A protein surface that puts a strand edge beside a helix poses two chemical problems at once. The strand offers backbone amides and carbonyls that need partners in register, while the helix presents a mixture of greasy and polar side chains that must be covered without stranding a polar group. A prefoldin subunit from Anaeramoeba flamelloides has such a site, and the binder here is a 65-residue miniprotein. The structures and all changes in binding are computed from modelled interfaces, not measured.

Target sequence: MTNKSSFDLNNLNPLQLNSLKEQISSEYQKYRQSYTQLLEIKSLYSNTLFSLESLQPENLNQPILAPLTESLYLPGKLTNVKSVLTDIGTNFFVERSVEDAQEYFKRQTKIVEEKAQEVLKTMKQNEESLKAVNTVLERKVYQQQRKVMQQQQQQQQQQKVLKK

Starting binder: SAEALARAVVAAVARELGPDYQVEMVDLETESGPDTLTLRLELRIREPDGGELRARATAEFELPS

The two are predicted to dock like this:
């Protein structure tokens, strides 16, 4: 048992257990949304890193051909990509060299991956807690149903004796 | 014309990136030399999932003698 589970689930009645189940399930869904958003951000960074890699001149496999006439083409080449403009927030773009931009997005990717792993760990903990709550809840509901059936059986036997 | 050369550069960059990316030119400067024509372009690259990158690129074309 962990520090977040500081009390015994067996001390809770079925109503309290169901309320706890709903709370854990709600938290799980919020973490799931966060995890999905972090993966989407990682994908955006991956797209940008692909763009930066593709802009290197050595990654163009053939010369650029521009039409000079209908049948003649002028050969050219991309000699460099001097700089890129990247968004560092909602309102600001920052000019960076291709190399600096690559380092920036690689660092941002690592930060996002680490945060995604933290969220995933929390989701697994909540999933285990939800299983534990469900197990205890099912046992208590079964025990309560057995007691009700036993009381009904005793009342029917008492009614049968009195009616006779 | 310089515009035709610029379109060739844009097409080449778009070909390298592939169909999920959109490339457009948002600025063009030209510099003529004795044997070369230099284009300085600003490209807008629209990336999958809504990202955007702007790049300042230089292309050189050999002039016929």
């Amino acid at each position: 048992m962990t520090n977040k589970s500081s009390f015994d689930l067996n001390n809770l009645n079925p109503l309290q257990l169901n309320s706890l189940k709903e709370q854990i399930s709600s938290e799980y869904q919020k973490y799931r949304q966060s995890y999905t958003q972090l993966l989407e951000i990682k994908s955006l960074y991956s797209n940008t890193l692909f763009s930066l890699e593709s802009l290197q001149p050595e990654n163009l496999n053939q010369p650029i051909l521009a039409p000079l006439t209908e049948s003649l083409y002028l050969p050219g080449k991309l000699t460099n990509v001097k700089s890129v403009l990247t968004d560092i927030g909602t309102n600001f773009f920052v000019e960076r060299s291709v190399e600096d931009a690559q380092e920036y997005f690689k660092r941002q990717t690592k930060i996002v991956e680490e945060k995604a792993q933290e969220v995933l760990k929390t989701m697994k903990q909540n999933e285990e807690s939800l299983k534990a709550v469900n197990t205890v809840l099912e046992r208590k509901v079964y025990q309560q149903q057995r007691k009700v059936m036993q009381q009904q059986q005793q009342q029917q036997q008492q009614q049968k004796v009195l009616k006779k | 014309s310089a515009e035709a050369l610029a379109r060739a550069v844009v097409a080449a960059v778009a070909r390298e990136l592939g169909p999920d990316y959109q490339v457009e030119m948002v600025d063009l400067e030209t510099e003529s030399g004795p044997d070369t024509l230099t284009l300085r372009l600003e490209l807008r690259i629209r990336e999958p999932d809504g990202g955007e990158l702007r790049a300042r690129a230089t292309a050189e074309f050999e002039l016929p003698s």

At the start, the binder's third strand pairs with the target backbone between P75 and L85. The binder's helix lies against target L60, I64, A66 and L74, while its second strand and the following loop meet the target helix around N47. Each variant is compared with the parent sequence, meaning the best design so far.

The first variant is E47A/D49L. Binder E47, on the second strand, rests against target N47 and T48 and hydrogen-bonds to T48 and S51, while binder D49, in the loop, bonds to target S43. The variant is a far poorer predicted binder, and the model cannot place it reliably. Neither new side chain can hydrogen-bond, a plausible cause, though their effects cannot be separated.

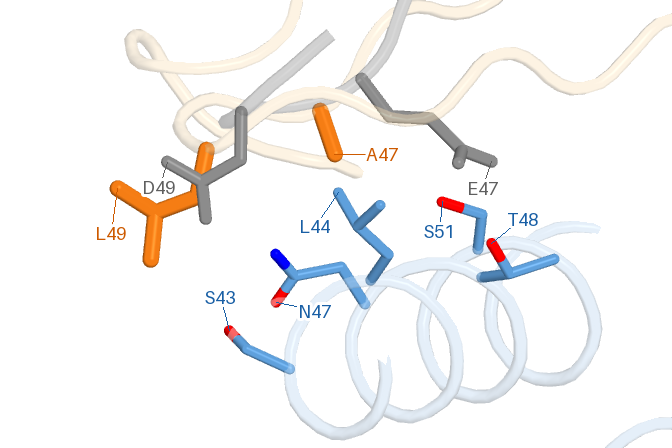
E47A/D49L near target S43, N47, T48 and S51, with old side chains in gray, new ones in orange and target residues in blue. Here and below, any dashes link polar atoms that lie close in one sampled model; the discussion ignores those that don't recur across predictions.

A8G/E47R changes that same glutamate along with binder A8, a helix residue lying against target A66. It comes out far behind in the prediction, with no dependable binding geometry. Glycine removes a methyl group and tends to loosen helices, while arginine replaces a hydrogen-bond acceptor with a long, positive donor. Either could be responsible.

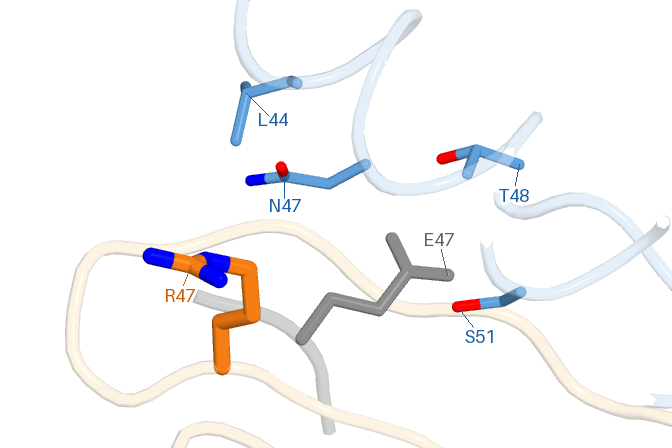
E47R beside target L44, N47, T48 and S51.

In L53F/E62I, both swaps fall on the third strand, where binder L53 contacts target L52 and V84 and binder E62 pairs through its backbone with target P75. This variant is predicted to bind much more weakly. Its placement is uncertain, so crowding by the phenyl ring is only a conjecture.

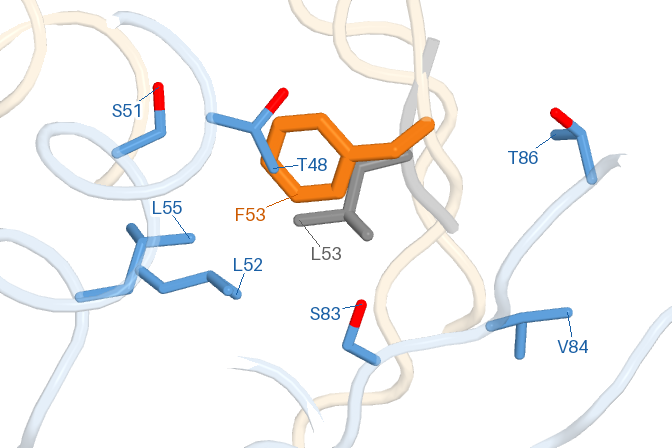
L53F among target T48, S51, L52, L55 and V84.

G51R adds a long side chain to the third strand, where the binder's glycine only grazes target L44. The result is a much poorer predicted binder with no settled pose. Glycine allows backbone angles that arginine disfavors, but there are no contacts from which to confirm a cause.

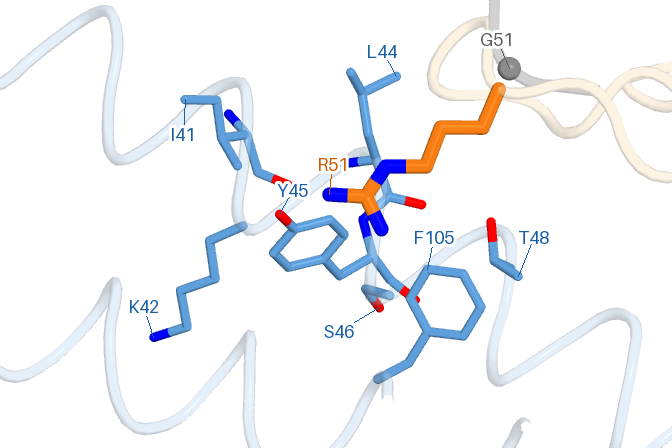
G51R overlaid on the parent's pose, near target L44, Y45, T48 and F105.

E16Q turns an acid into an amide on the binder's helix, where E16 leans on target L60. It comes out ahead in the prediction and becomes the parent sequence. Q16 keeps the L60 contact, adds target S54 and hydrogen-bonds to the backbone of target N59. The likely reason is that an amide can donate to a backbone carbonyl, which a carboxylate cannot, and costs less to shield from water.

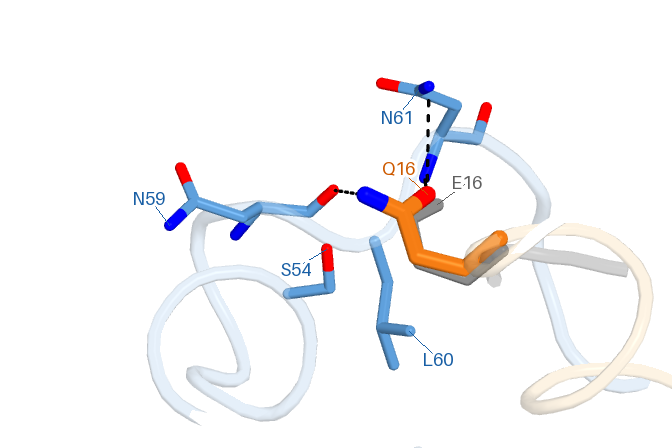
E16Q with target S54, N59, L60 and N61.

E47R/P64A replaces the glutamate bonded to target T48 and S51, together with binder P64, a loop residue touching target L74. Predicted binding is far weaker, and no reliable pose emerges. Every variant lacking E47 has now fared badly, which suggests that it matters, although each carries a second swap.

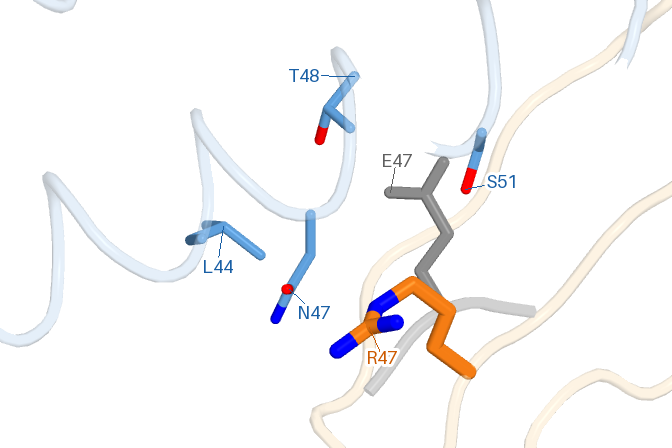
E47R facing target N47, T48 and S51.

L53Y/R56K alters the leucine beside target L52 and V84, and binder R56, which pairs with the backbone of target K82 and S83 and forms a salt bridge with target E95. This is a poorer predicted binder. Y53 shifts toward target T48 and S51 and bonds to S51, while binder E47 loses its own bond to that serine. K56 keeps the salt bridge but not the S83 pairing. The tyrosine may simply be displacing an existing partner.

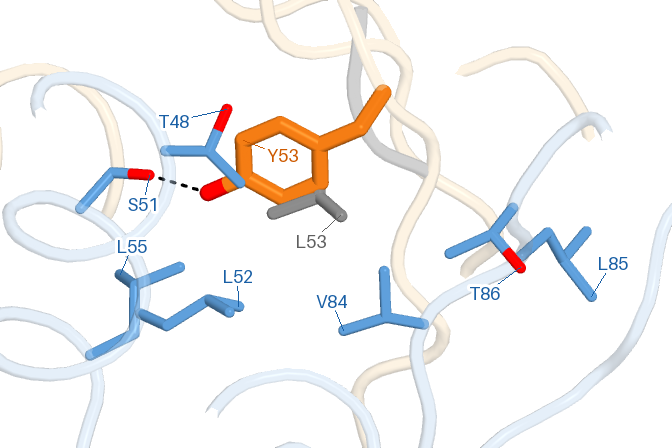
L53Y among target T48, S51, L52 and V84.

Next comes Y21E/E60Q. Binder Y21, in a loop, lies against target F50 and bonds to the backbone of target N47; binder E60 pairs with the backbone of target K77 and touches T79. The variant falls far behind in the prediction and cannot be positioned with confidence. Putting a charge in place of the ring next to F50 looks the harsher change, but neither swap is tested alone.

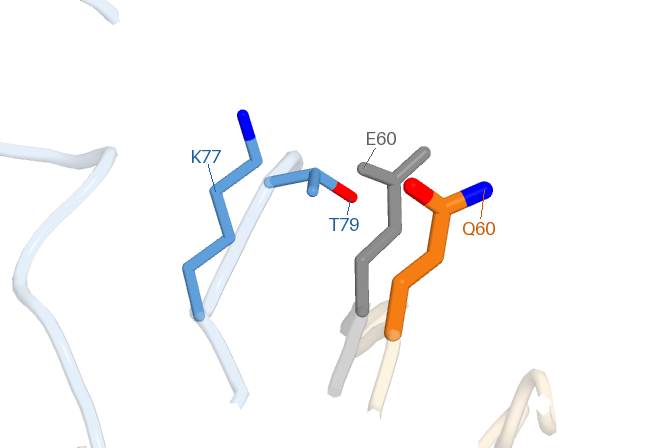
E60Q beside target K77 and T79.

D49F/E62F puts aromatic rings in place of the aspartate bonded to target S43 and the glutamate paired with target P75. It is predicted to bind far more weakly. F62 keeps the backbone pairing and touches target P75 and G76, but F49 only brushes target L44 and N47, and binder I45 loses target L55. A polar contact seems to have been traded for little useful burial.

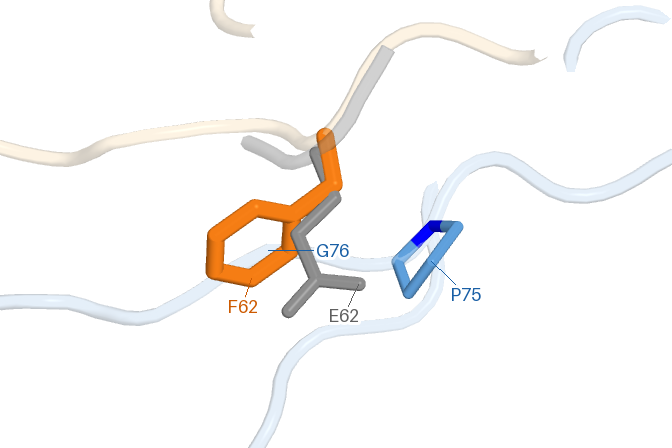
E62F next to target P75 and G76.

E42L/G51R changes two binder residues with only marginal contacts: E42, on the second strand near target L85, and G51, near target L44. The pair makes a better predicted binder and is carried forward. L42 still hardly reaches L85, whereas R51 lies along L44 and bonds to the backbone of target D87. Binder D49 also settles against L44, giving up S43. Since G51R alone fared badly in the starting design, its value apparently depends on L42, Q16 or both, in a way the contacts do not explain.

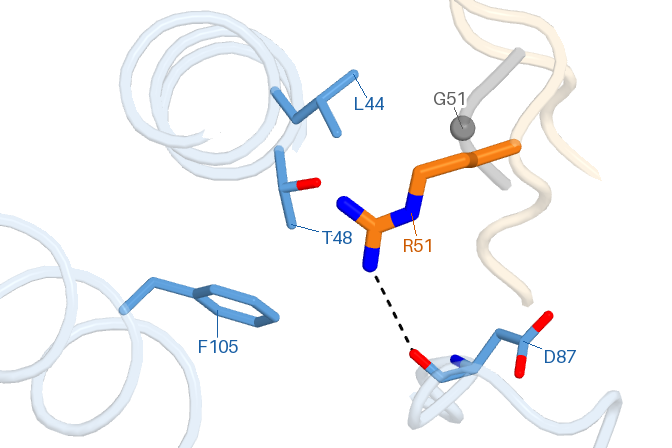
G51R with target L44, T48, D87 and F105.

R40H/L53I combines a swap at binder R40, which has no lasting target contact, with one at L53, now touching target V84. This variant is predicted to bind more tightly and becomes the parent sequence. H40 only skims target K82, and I53 makes light contacts around target L52, L55 and T86. Binder Q16 gains a bond to the backbone of target N61. Isoleucine's preference for strands may help, as may less positive charge near K82, but the credit cannot be divided.

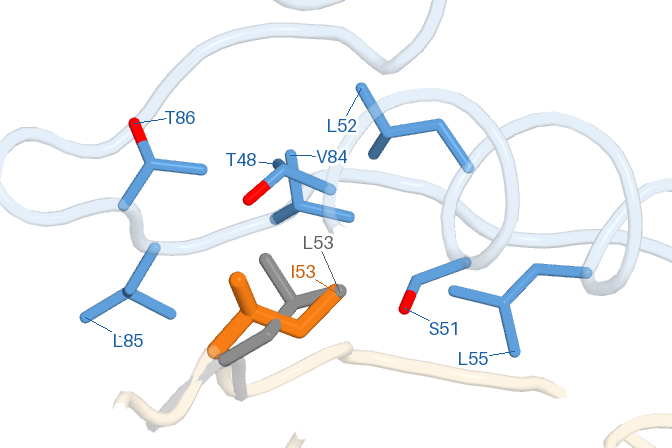
L53I surrounded by target T48, S51, L52, L55, L85 and T86.

V9I/L17P alters the binder's helix, where V9 grazes target I64 and L17 rests on target F50 and S54. It comes out behind in the prediction. I9 remains peripheral and P17 keeps the leucine's partners, but Q16 loses its N61 bond and binder F61 loses target I64 and P75. Proline lacks a backbone NH and may distort the helix enough to disturb these contacts.

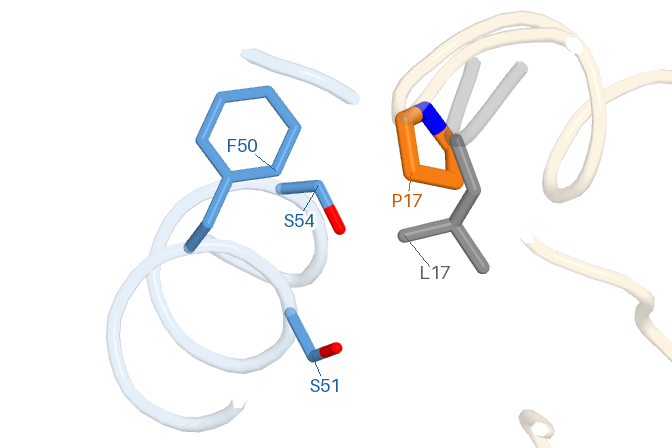
L17P against target F50, S51 and S54.

In L5W/Q16V, the residues replaced are binder L5, against target A66, and Q16, bonded to the backbone of target N59 and N61. A far poorer predicted binder results, without a trustworthy pose. Valine cannot make the amide's bonds, and tryptophan may be too large for its place.

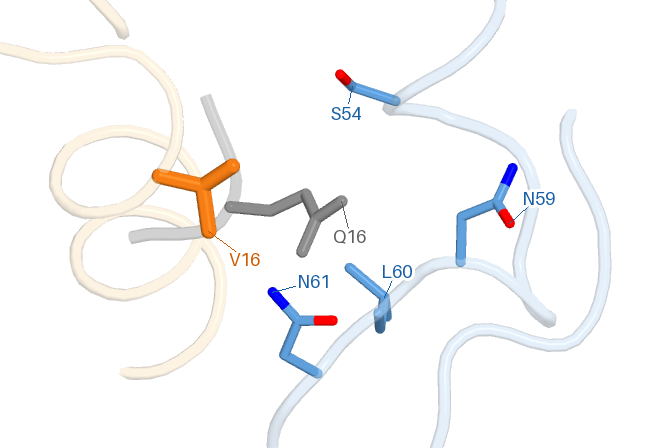
Q16V overlaid on the parent's pose, near target S54, N59, L60 and N61.

I53K/F61Y changes the lightly engaged isoleucine and binder F61, which nestles among target I64, A66, L74, P75 and G76. The variant is predicted to bind much more weakly. Y61 retains those neighbors and K53 touches target T86, but binder L17 loses F50 and S54. Both swaps bring polar groups into largely nonpolar surroundings, probably at a cost in desolvation.

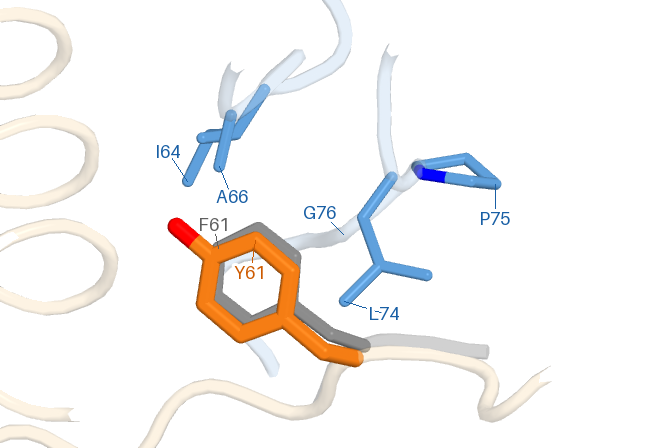
F61Y among target I64, A66, L74, P75 and G76.

S1Y enlarges the binder's first residue, which scarcely reaches target L68. The prediction puts it behind the parent sequence. Y1 does rest on L68, but the distant bond from Q16 to N61 disappears. A small shift of the helix might link the two, so an added contact need not be a net gain.

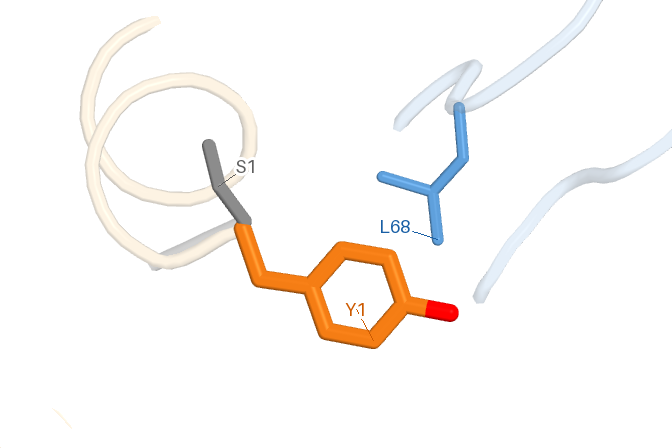
S1Y beside target L68.

Q16I/R54L replaces the backbone-bonding glutamine and binder R54, which pairs with and lies against target L85. Predicted binding is weaker. L54 preserves both interactions. I16 touches target S54, L60 and Q62 but makes no hydrogen bonds, and neighboring L17 loses F50 and S54. As with valine, a nonpolar side chain seems a poor substitute for the amide.

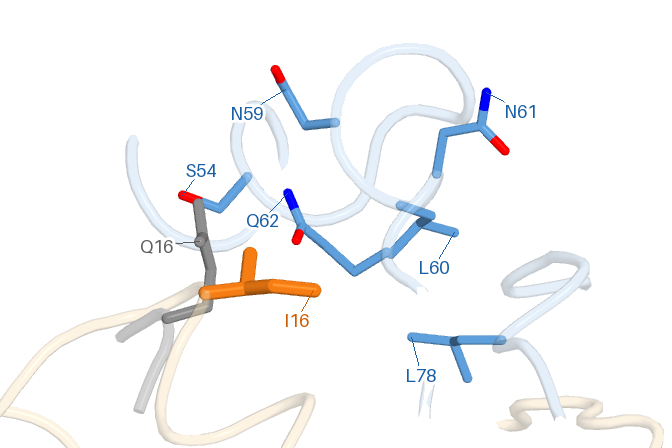
Q16I near target S54, N59, L60, N61 and Q62.

T58V/A59V acts on the paired strand, where binder T58 bonds through its backbone to target T79 and N80, and binder A59 lightly touches target K77, L78 and T79. It comes out about level in the prediction and is not kept. V58 retains the pairing and contacts target N80 and K82, and V59 meets target G76 and L78. Binder Q16 and L17 both lose S54, perhaps cancelling the gain.

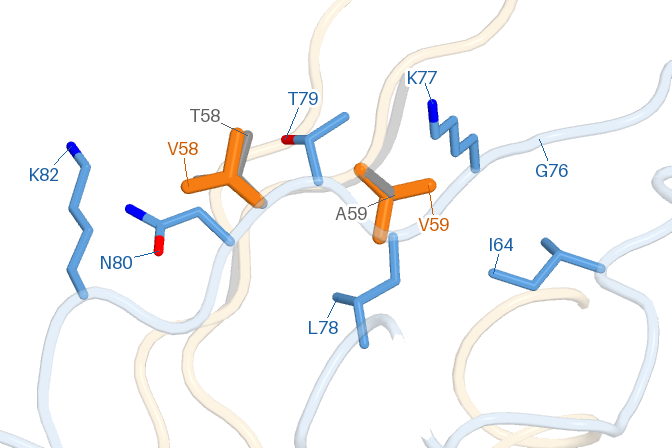
T58V/A59V along target G76, L78, T79, N80 and K82.

L42Q/D49T changes binder L42, at the fringe of target L85, and D49, which now touches target L44 and bonds to N47. The variant is a poorer predicted binder. Q42 has no consistent contact, and T49 touches L44 and N47 without the hydrogen bond. Losing that bond may contribute, as may the loosening of binder L17 from F50 and S54.

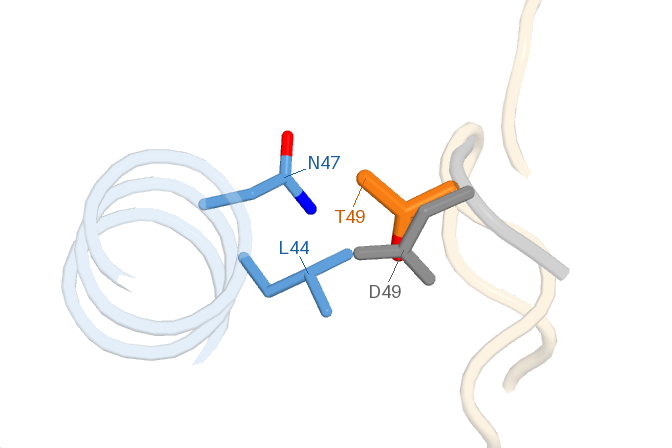
D49T beside target L44 and N47.

The best design overall is therefore E16Q/R40H/E42L/G51R/L53I, a far better predicted binder than the start, with a confidently modelled interface. In this model, binder R51 bonds to the backbone of target L44 instead of D87, so its exact partner is uncertain.

Final binder: SAEALARAVVAAVARQLGPDYQVEMVDLETESGPDTLTLHLLLRIREPDGREIRARATAEFELPS

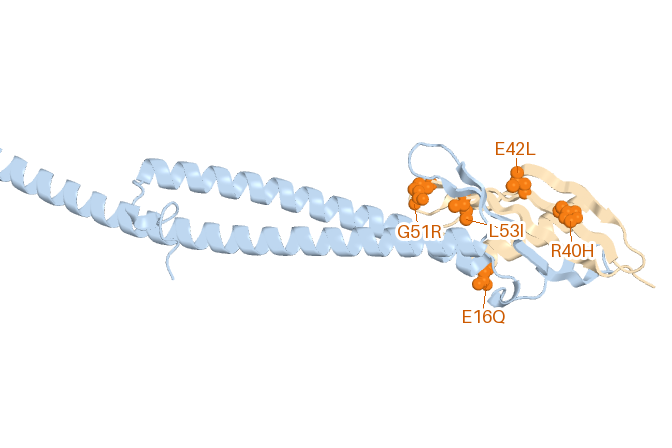
The final complex, with the target in pale blue, the binder in pale orange and side chains that differ from the start as orange spheres.

The predictions favor a binder that pairs with the target's strand edge through positions 54, 56, 58, 60 and 62, with R56 reaching target E95. They favor nonpolar cover from binder F61, L5, A8 and A12 over target I64, A66 and L74, and from binder L17 and Y21 over target F50. Polar groups belong where they have partners: an amide at binder position 16 for the target backbone at N59 and N61, the clearest isolated gain, and acids at binder positions 47 and 49 for target N47, T48 and S51. Binder position 53 appears to suit an aliphatic side chain, and arginine at 51 is favored only in the company of other swaps. Though the evidence comes mostly from paired swaps, the predictions argue against removing those polar groups, placing rings or charge at 53, putting proline or glycine in the binder's helix, and adding bulk at its tip merely to gain contact.